# Design review of a minibinder against a Bacteroidota NUDIX hydrolase

Target sequence: MITTAGLLLIKDQKLLLAYSNNKKAYYLPGGKVDPGETTLEGLCREIKEELNLTLNPEWCTFYSHVQAMAYGEEPPRVMEQDCFLYPEVDGFEASAEIGDLKFFSTEEYAKEQIQVEGVKIIMDQLKRDGKMI

Starting binder: QKTIDDIARDLRAGDPSFSDEEAANLAYQYSQARRAFENGGEPSEIIVRVLKRLVRTMSPDQREAFRREAESDGHAPVFELVSQ

Computed backbone of the complex, before any changes:
């Protein structure tokens, strides 16, 4: 099982996703949590790396824990992800391995050729809670 | 031992003024501090800072509900640490 953390940054009722050049799909910004870190700490580290954004951990609000099959699996691996809401901010940018940043509605994401299971789960939760379309 | 979901549910039962989102976040942050104590260590400065901020924004009734929940869960020292 892979432990990860993910960022929920919403603008105009759409969710920010990051395109992985390696996996060729849009994922939640975030990544694997290192040994000895909380998932919140891992989130802050990964987001600095991926988006050049220094999160304020006091503004991170735990929203949901998701379990899903990791995309691009060789042998199937379960991924678990703690997802945190963060207020709308600007000034972030894609770095090295991130090929694009884009805000998606659920309908827009459903048109992607590759739809990551964990993203679909969290989007459904956010939509049910009225936080995105 | 209680899960994050169990703690969140019990917090809201103890004081219904906690929203679902407030209860879930408090339960997460508390569980991280609890885990550190269970491992024989101390919570990270980040978790302590976040919990103290949450406690400062609580009403007295909400703080009492959190105190009772931490005691019921067997980890009253978490509440004591972050309520200083």
């Amino acid at each position: 099982m892979i432990t990860t953390a993910g960022l929920l940054l919403i603008k105009d009722q759409k969710l920010l996703l990051a395109y992985s050049n390696n996996k060729k799909a849009y994922y939640l910004p975030g990544g694997k949590v290192d040994p000895g870190e909380t998932t919140l700490e891992g989130l802050c580290r990964e987001i600095k790396e991926e988006l050049n954004l220094t999160l304020n951990p006091e503004w991170c609000t735990f929203y949901s824990h998701v379990q899903a099959m990791a995309y691009g699996e060789e042998p199937p691996r379960v991924m678990e992800q703690d997802c945190f809401l963060y207020p709308e901010v600007d000034g972030f940018e894609a770095s090295a391995e991130i090929g694009d940043l884009k805000f998606f509605s659920t309908e827009e994401y459903a048109k992607e050729q590759i739809q990551v299971e964990g993203v679909k789960i969290i989007m459904d939760q956010l939509k049910r809670d009225g936080k995105m379309i | 031992q209680k899960t994050i979901d169990d703690i969140a549910r019990d917090l809201r039962a103890g004081d219904p003024s906690f929203s679902d989102e407030e209860a879930a976040n408090l339960a997460y942050q508390y569980s991280q501090a609890r885990r550190a104590f269970e491992n024989g260590g101390e919570p990270s400065e980040i978790i302590v800072r976040v919990l103290k901020r949450l406690v400062r924004t609580m009403s007295p009734d909400q703080r009492e509900a959190f105190r009772r929940e931490a005691e019921s869960d067997g980890h009253a020292p978490v509440f004591e640490l972050v309520s200083q």

Every structure and outcome described here is a computational prediction, and none was measured in a laboratory.

## Step 1: I4L/Y28R

In the starting binder, I4 lay against target F62. Binder Y28, on helix 2, nestled among target L40, F62 and F84 and hydrogen-bonded to T39 and the L40 backbone. The double substitution was predicted to bind far more weakly and was dropped. It had no reliable placement on the target. Charged arginine probably suited the tyrosine's hydrophobic surroundings poorly, although I4L may have contributed.

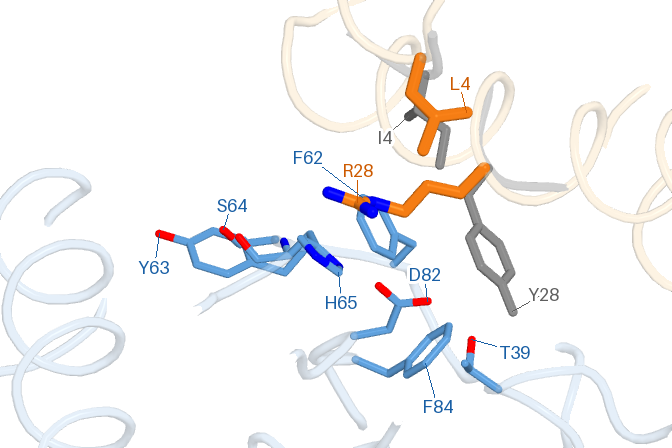
Binder Y28R and I4L near target T39, F62 and F84, with old side chains in gray, new ones in orange and target residues in blue. Throughout, dashed lines are the polar contacts of just the one model drawn; a bond that most other predictions lack is treated as absent in the text.

## Step 2: V48A

Binder V48, on helix 3, had no lasting contact with the target. Alanine reduced predicted binding, so the starting design remained the current lead. A48 did not engage the target either, and the smaller side chain may instead have loosened the binder's own packing.

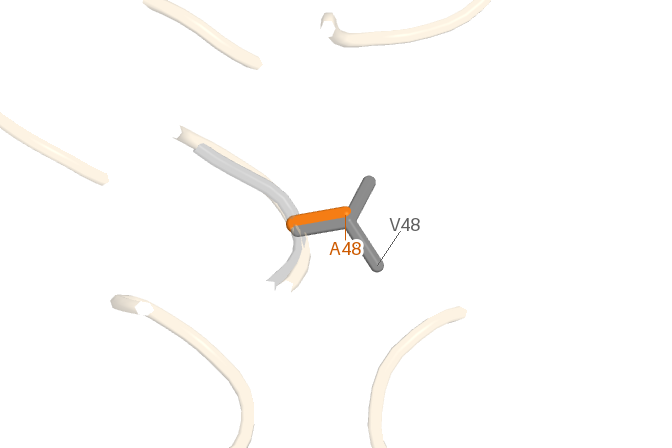
Binder V48A, with no target residue close enough to draw.

## Step 3: A24V/Y28Q

Binder A24 rested on target F62, one helical turn from the binder's Y28 and its hydrogen bonds and ring contacts. Replacing both was computed to be highly unfavorable, and neither change was kept. No convincing complex emerged. Glutamine can hydrogen-bond but lacks a broad aromatic face, and valine may have crowded target F62.

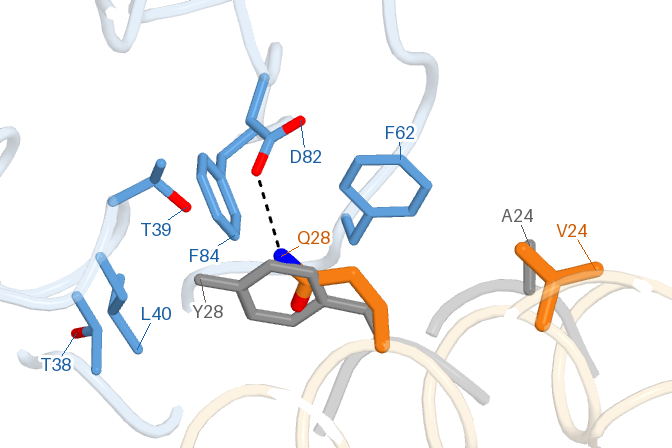
Binder Y28Q and A24V beside target T39, L40, F62 and F84.

## Step 4: Q29V/V50M

Binder Q29 grazed target L40 and C60, while binder V50 leaned on target E58. The variant was expected to be a weaker binder and was set aside. Its V29 made no steady contact, and its M50 reached target L40. Elsewhere, binder S44 lost its hydrogen bond to target E41, binder I47 its contact with target T38, and binder R53 its salt bridge to target E58. The longer methionine may have nudged helix 3 out of position, though it was not tested alone.

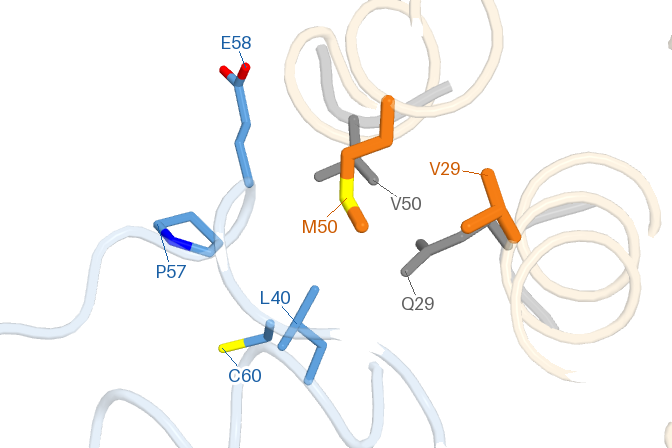
Binder V50M and Q29V with target L40, P57, E58 and C60.

## Step 5: I46T/I47L

On the binder's helix 3, I46 touched target E41 and P57, and its neighbor I47 touched target T38. Predicted binding was greatly reduced, leaving the current lead in place. The variant could not be positioned with confidence, so its contacts offered no explanation and neither substitution could be singled out.

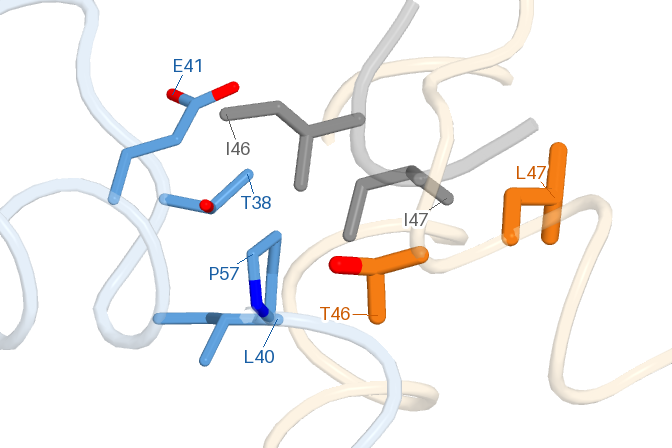
Binder I46T and I47L near target T38, L40, E41 and P57.

## Step 6: I4V/A36Y

Binder I4 met target F62, whereas binder A36, on helix 2, had no regular partner on the target. This pair was predicted to bind much more weakly and was discarded. Its binding position was uncertain. Either trimming the hydrophobic contact or inserting a bulky ring could have been responsible.

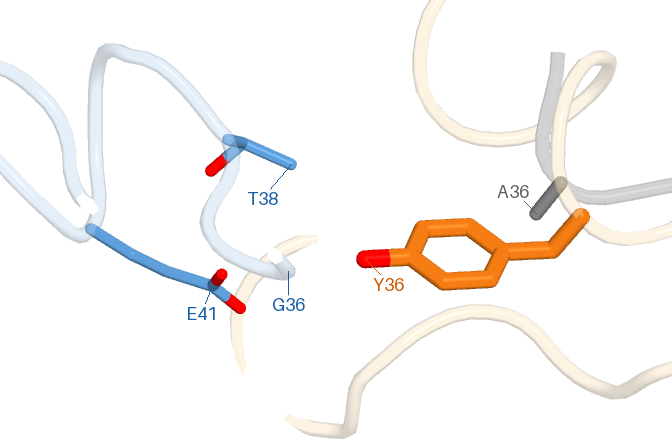
Binder A36Y with target G36, T38 and E41.

## Step 7: N25Q

Binder N25, on helix 2, sat against target T61 and hydrogen-bonded to the backbone of F62. The glutamine variant was expected to be a far weaker binder, so asparagine stayed. No dependable binding arrangement was found. Glutamine carries the same amide on a chain one methylene longer, which suggests that the bond to the target backbone required a precise reach.

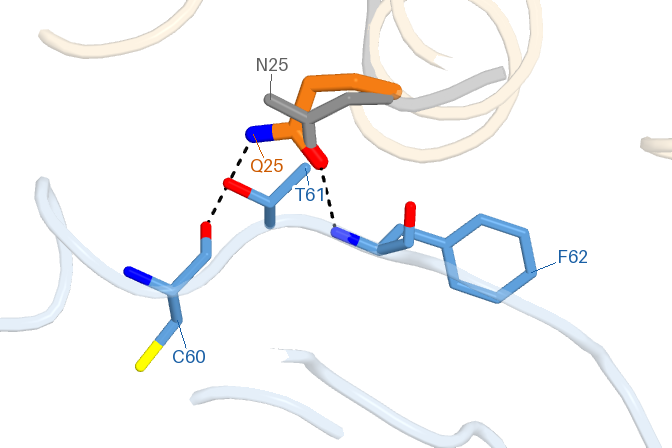
Binder N25Q beside target C60, T61 and F62.

## Step 8: D15A/I46T

Binder D15 lay in a loop without steady target contact, and binder I46 rested on target E41 and P57. The variant was predicted to bind far more tightly and became the current lead. A15 stayed off the interface, while T46 kept both target partners. A smaller, more polar side chain may have suited the neighboring glutamate, but D15A could share the credit. Since I46T also appeared in step 5, that loss probably involved I47L, alone or in combination.

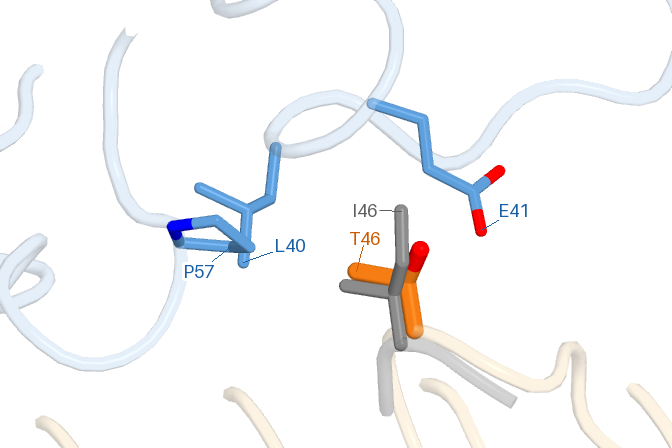
Binder I46T with target L40, E41 and P57.

## Step 9: A24G/Q32E

In the current lead, A24 only brushed target F62, and binder Q32 lay against target T38. Predicted binding was improved, and both substitutions were carried forward. G24 still skimmed target F62, while E32 kept the contact with target T38 but sat near the negative charge of target D82. Like charges normally repel, so the contacts did not explain the gain.

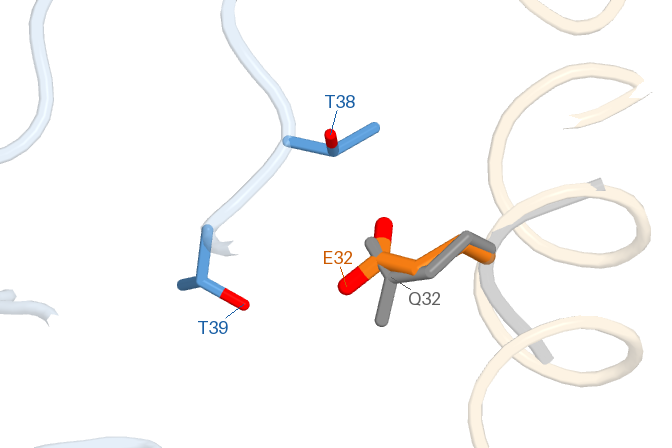
Binder Q32E beside target T38 and T39.

## Step 10: N25Y/S44Y

Binder N25 engaged target T61 and the F62 backbone, and the binder's loop residue S44 hydrogen-bonded to target E41. The two tyrosines were computed to be strongly unfavorable and were not retained. The binder shifted: Y25 now touched target V78 and hydrogen-bonded to E117, while Y44 met target D124, Q125 and R128. Binder Y28 lost its hold on target L40, and binder E21 its salt bridge to target K131. One or both rings were probably too large for the original fit.

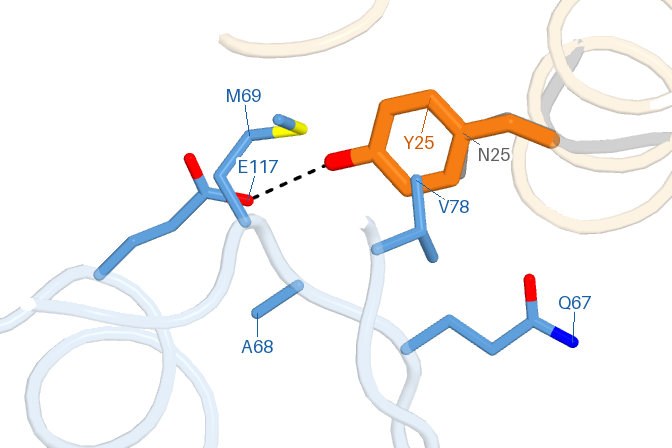
Binder N25Y with target Q67, A68, M69, V78 and E117.

## Step 11: E21L

Binder E21, on helix 2, formed a salt bridge with target K131. The leucine variant was expected to be a stronger binder and took over as the current lead. L21 gave up the charge pair and settled against target T61, Y63 and L85. Covering this largely nonpolar patch was probably worth more than a salt bridge competing with water.

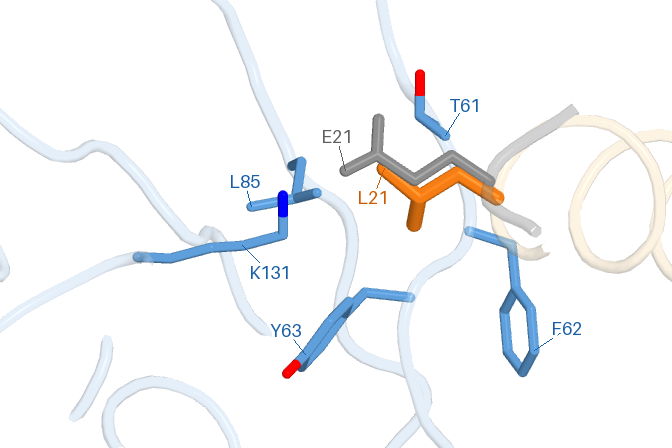
Binder E21L among target T61, Y63, L85 and K131.

## Step 12: Q29L/F37Y

Binder Q29 made glancing contact with target L40 and C60, while binder F37 had no persistent target partner. Predicted binding was sharply reduced, and the current lead stood. The variant lacked a well-defined position, leaving the cause unclear. As in step 4, a nonpolar residue at binder position 29 accompanied a loss, but neither step isolated it.

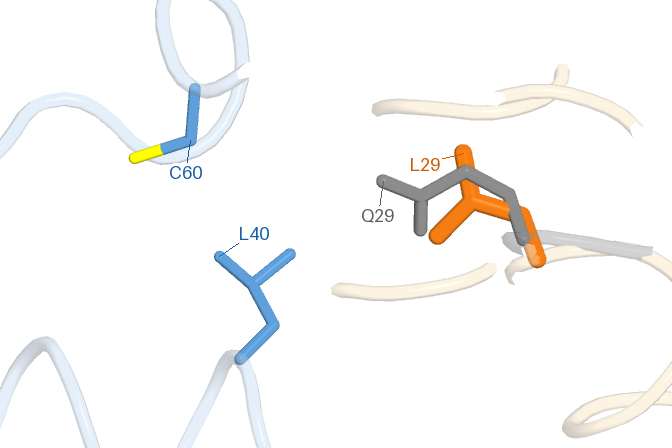
Binder Q29L near target L40 and C60.

## Step 13: N25H/Y28L

Binder N25 held target T61 and F62. Binder Y28 lay among target L40, F62 and F84, hydrogen-bonding to the T39 side chain and the backbones of T39 and L40. The variant was predicted to bind far more weakly and was dropped. It could not be placed reliably. Leucine cannot supply the tyrosine's hydrogen bonds, and histidine differs in shape from asparagine, so either may have broken a closely fitted interaction.

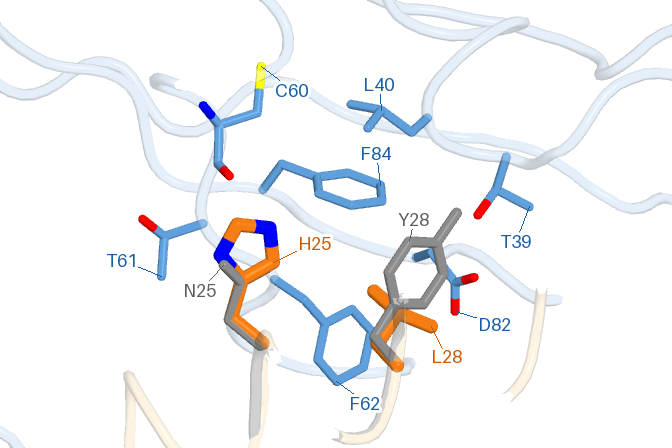
Binder Y28L and N25H with target T39, L40, T61, F62 and F84.

## Step 14: E80D

Binder E80, on helix 5, made no sustained target contact. Predicted binding was essentially unchanged, and the substitution was not adopted. D80 likewise stayed off the interface, where shortening a side chain while keeping its charge presumably mattered little.

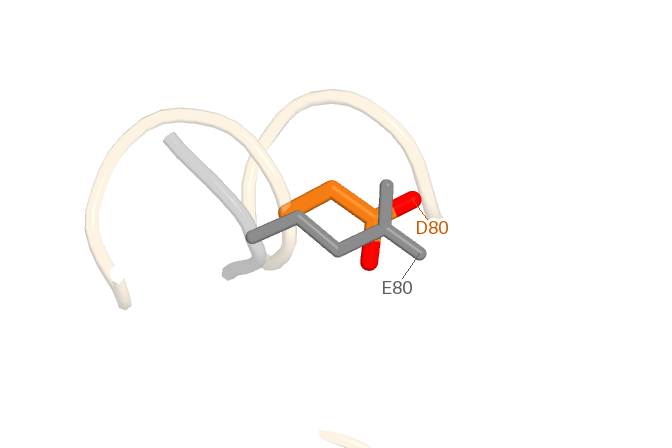
Binder E80D, with no target residue near enough to show.

## Step 15: V55L/T57K

Neither V55 nor T57, on the binder's helix 3, consistently touched the target. Their replacement was computed to be very unfavorable, so both stayed in the current lead. The new residues made no steady target contacts that could explain the loss. An indirect effect on the binder's fold was one possibility.

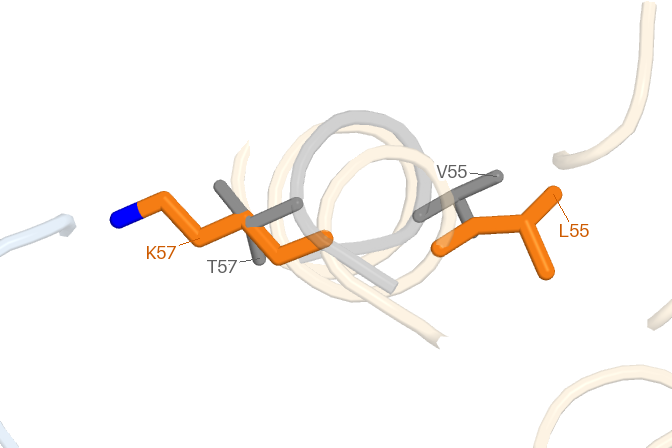
Binder V55L and T57K, with no target residue within drawing range.

## Step 16: I4F/V50T

In the current lead, I4 only grazed target F62, while binder V50 rested on target P57 and E58. The variant was expected to be a much weaker binder and was discarded. F4 made fuller contact with target F62, but T50 retained only a light touch on target E58. Binder S44 and T46 lost their interactions with target E41, and binder E32 no longer sat near target D82. The larger ring may have tilted the binder, or the polar threonine may have loosened helix 3's grip.

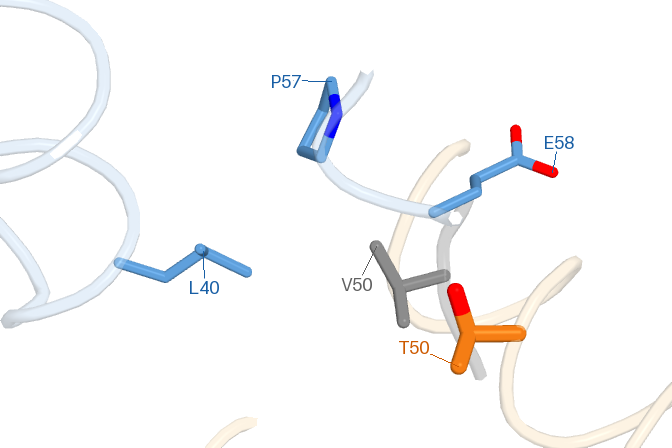
Binder V50T beside target L40, P57 and E58.

## Step 17: R68A

Binder R68, on helix 4, had no stable partner on the target. Alanine left predicted binding about the same, and the current lead was kept. A68 made no lasting contact either, suggesting that the positive charge here contributed little.

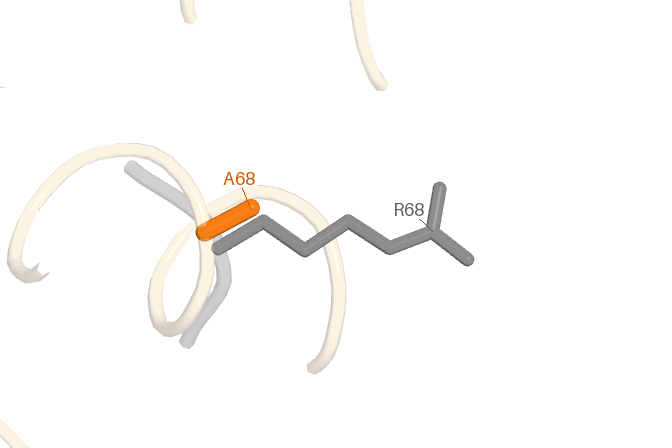
Binder R68A, with no target residue close enough to appear.

## Step 18: L21E/S44Y

Binder L21 covered target T61, Y63 and L85, and binder S44 hydrogen-bonded to target E41. Predicted binding was greatly reduced, and neither substitution was kept. E21 regained its salt bridge to target K131. Y44 lay against target T38 and E41, but its hydrogen bond went to the backbone of target G36. Undoing step 11 probably explained part of the loss, and the size of the drop suggested that the tyrosine added a cost of its own.

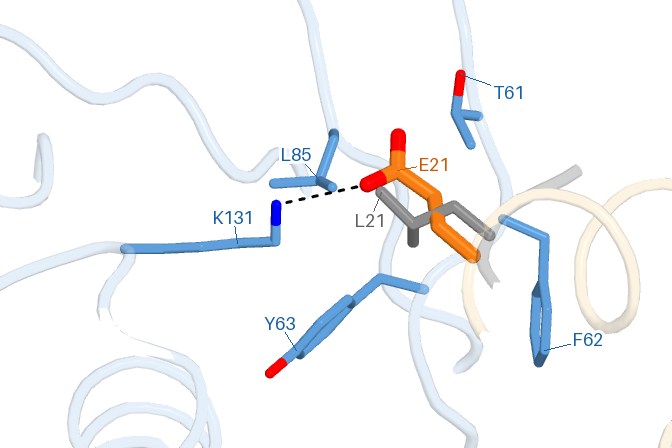
Binder L21E among target T61, Y63, L85 and K131.

## The final design: D15A/E21L/A24G/Q32E/I46T

The best design overall came from step 11 and included the substitutions from steps 8 and 9. It was predicted to bind far more tightly than the starting binder, with a confidently modelled interface.

Final binder: QKTIDDIARDLRAGAPSFSDLEAGNLAYQYSEARRAFENGGEPSETIVRVLKRLVRTMSPDQREAFRREAESDGHAPVFELVSQ

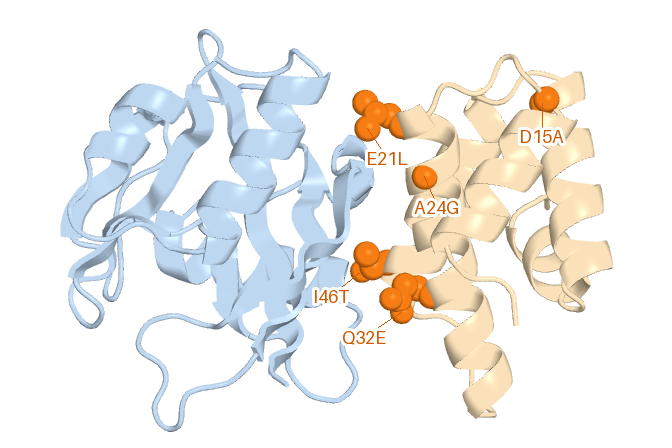
The whole final complex, with the target in pale blue, the binder in pale orange and side chains that differ from the start as orange spheres.

## What this target wants from a binder

On the binder's helix 2, the predictions favored tyrosine at 28, whose ring met target L40, F62 and F84 alongside hydrogen bonds to T39 and L40. Every variant replacing it fared poorly, though each carried a second substitution. Single substitutions gave firmer support for a short amide at 25, reaching the target's F62 backbone, and for leucine over glutamate at 21, against target T61, Y63 and L85. Binder G24 and E32 were favored as a pair.

In the following loop and helix 3, the favored arrangement placed small polar side chains, S44 and T46, beside target E41, although the gain with T46 was never separated from D15A. The binder's branched, nonpolar I47 met target T38, its V50 met target P57 and E58, and its R49 and R53 formed salt bridges with target E58.

The predictions argued against enlarging binder position 25 and, less directly, against a bulky ring at 44, nonpolar residues at 29 and replacements at 47 or 50. They also favored preserving the rest of helix 3, where V48A and V55L/T57K reduced predicted binding even though those positions had no steady contact with the target.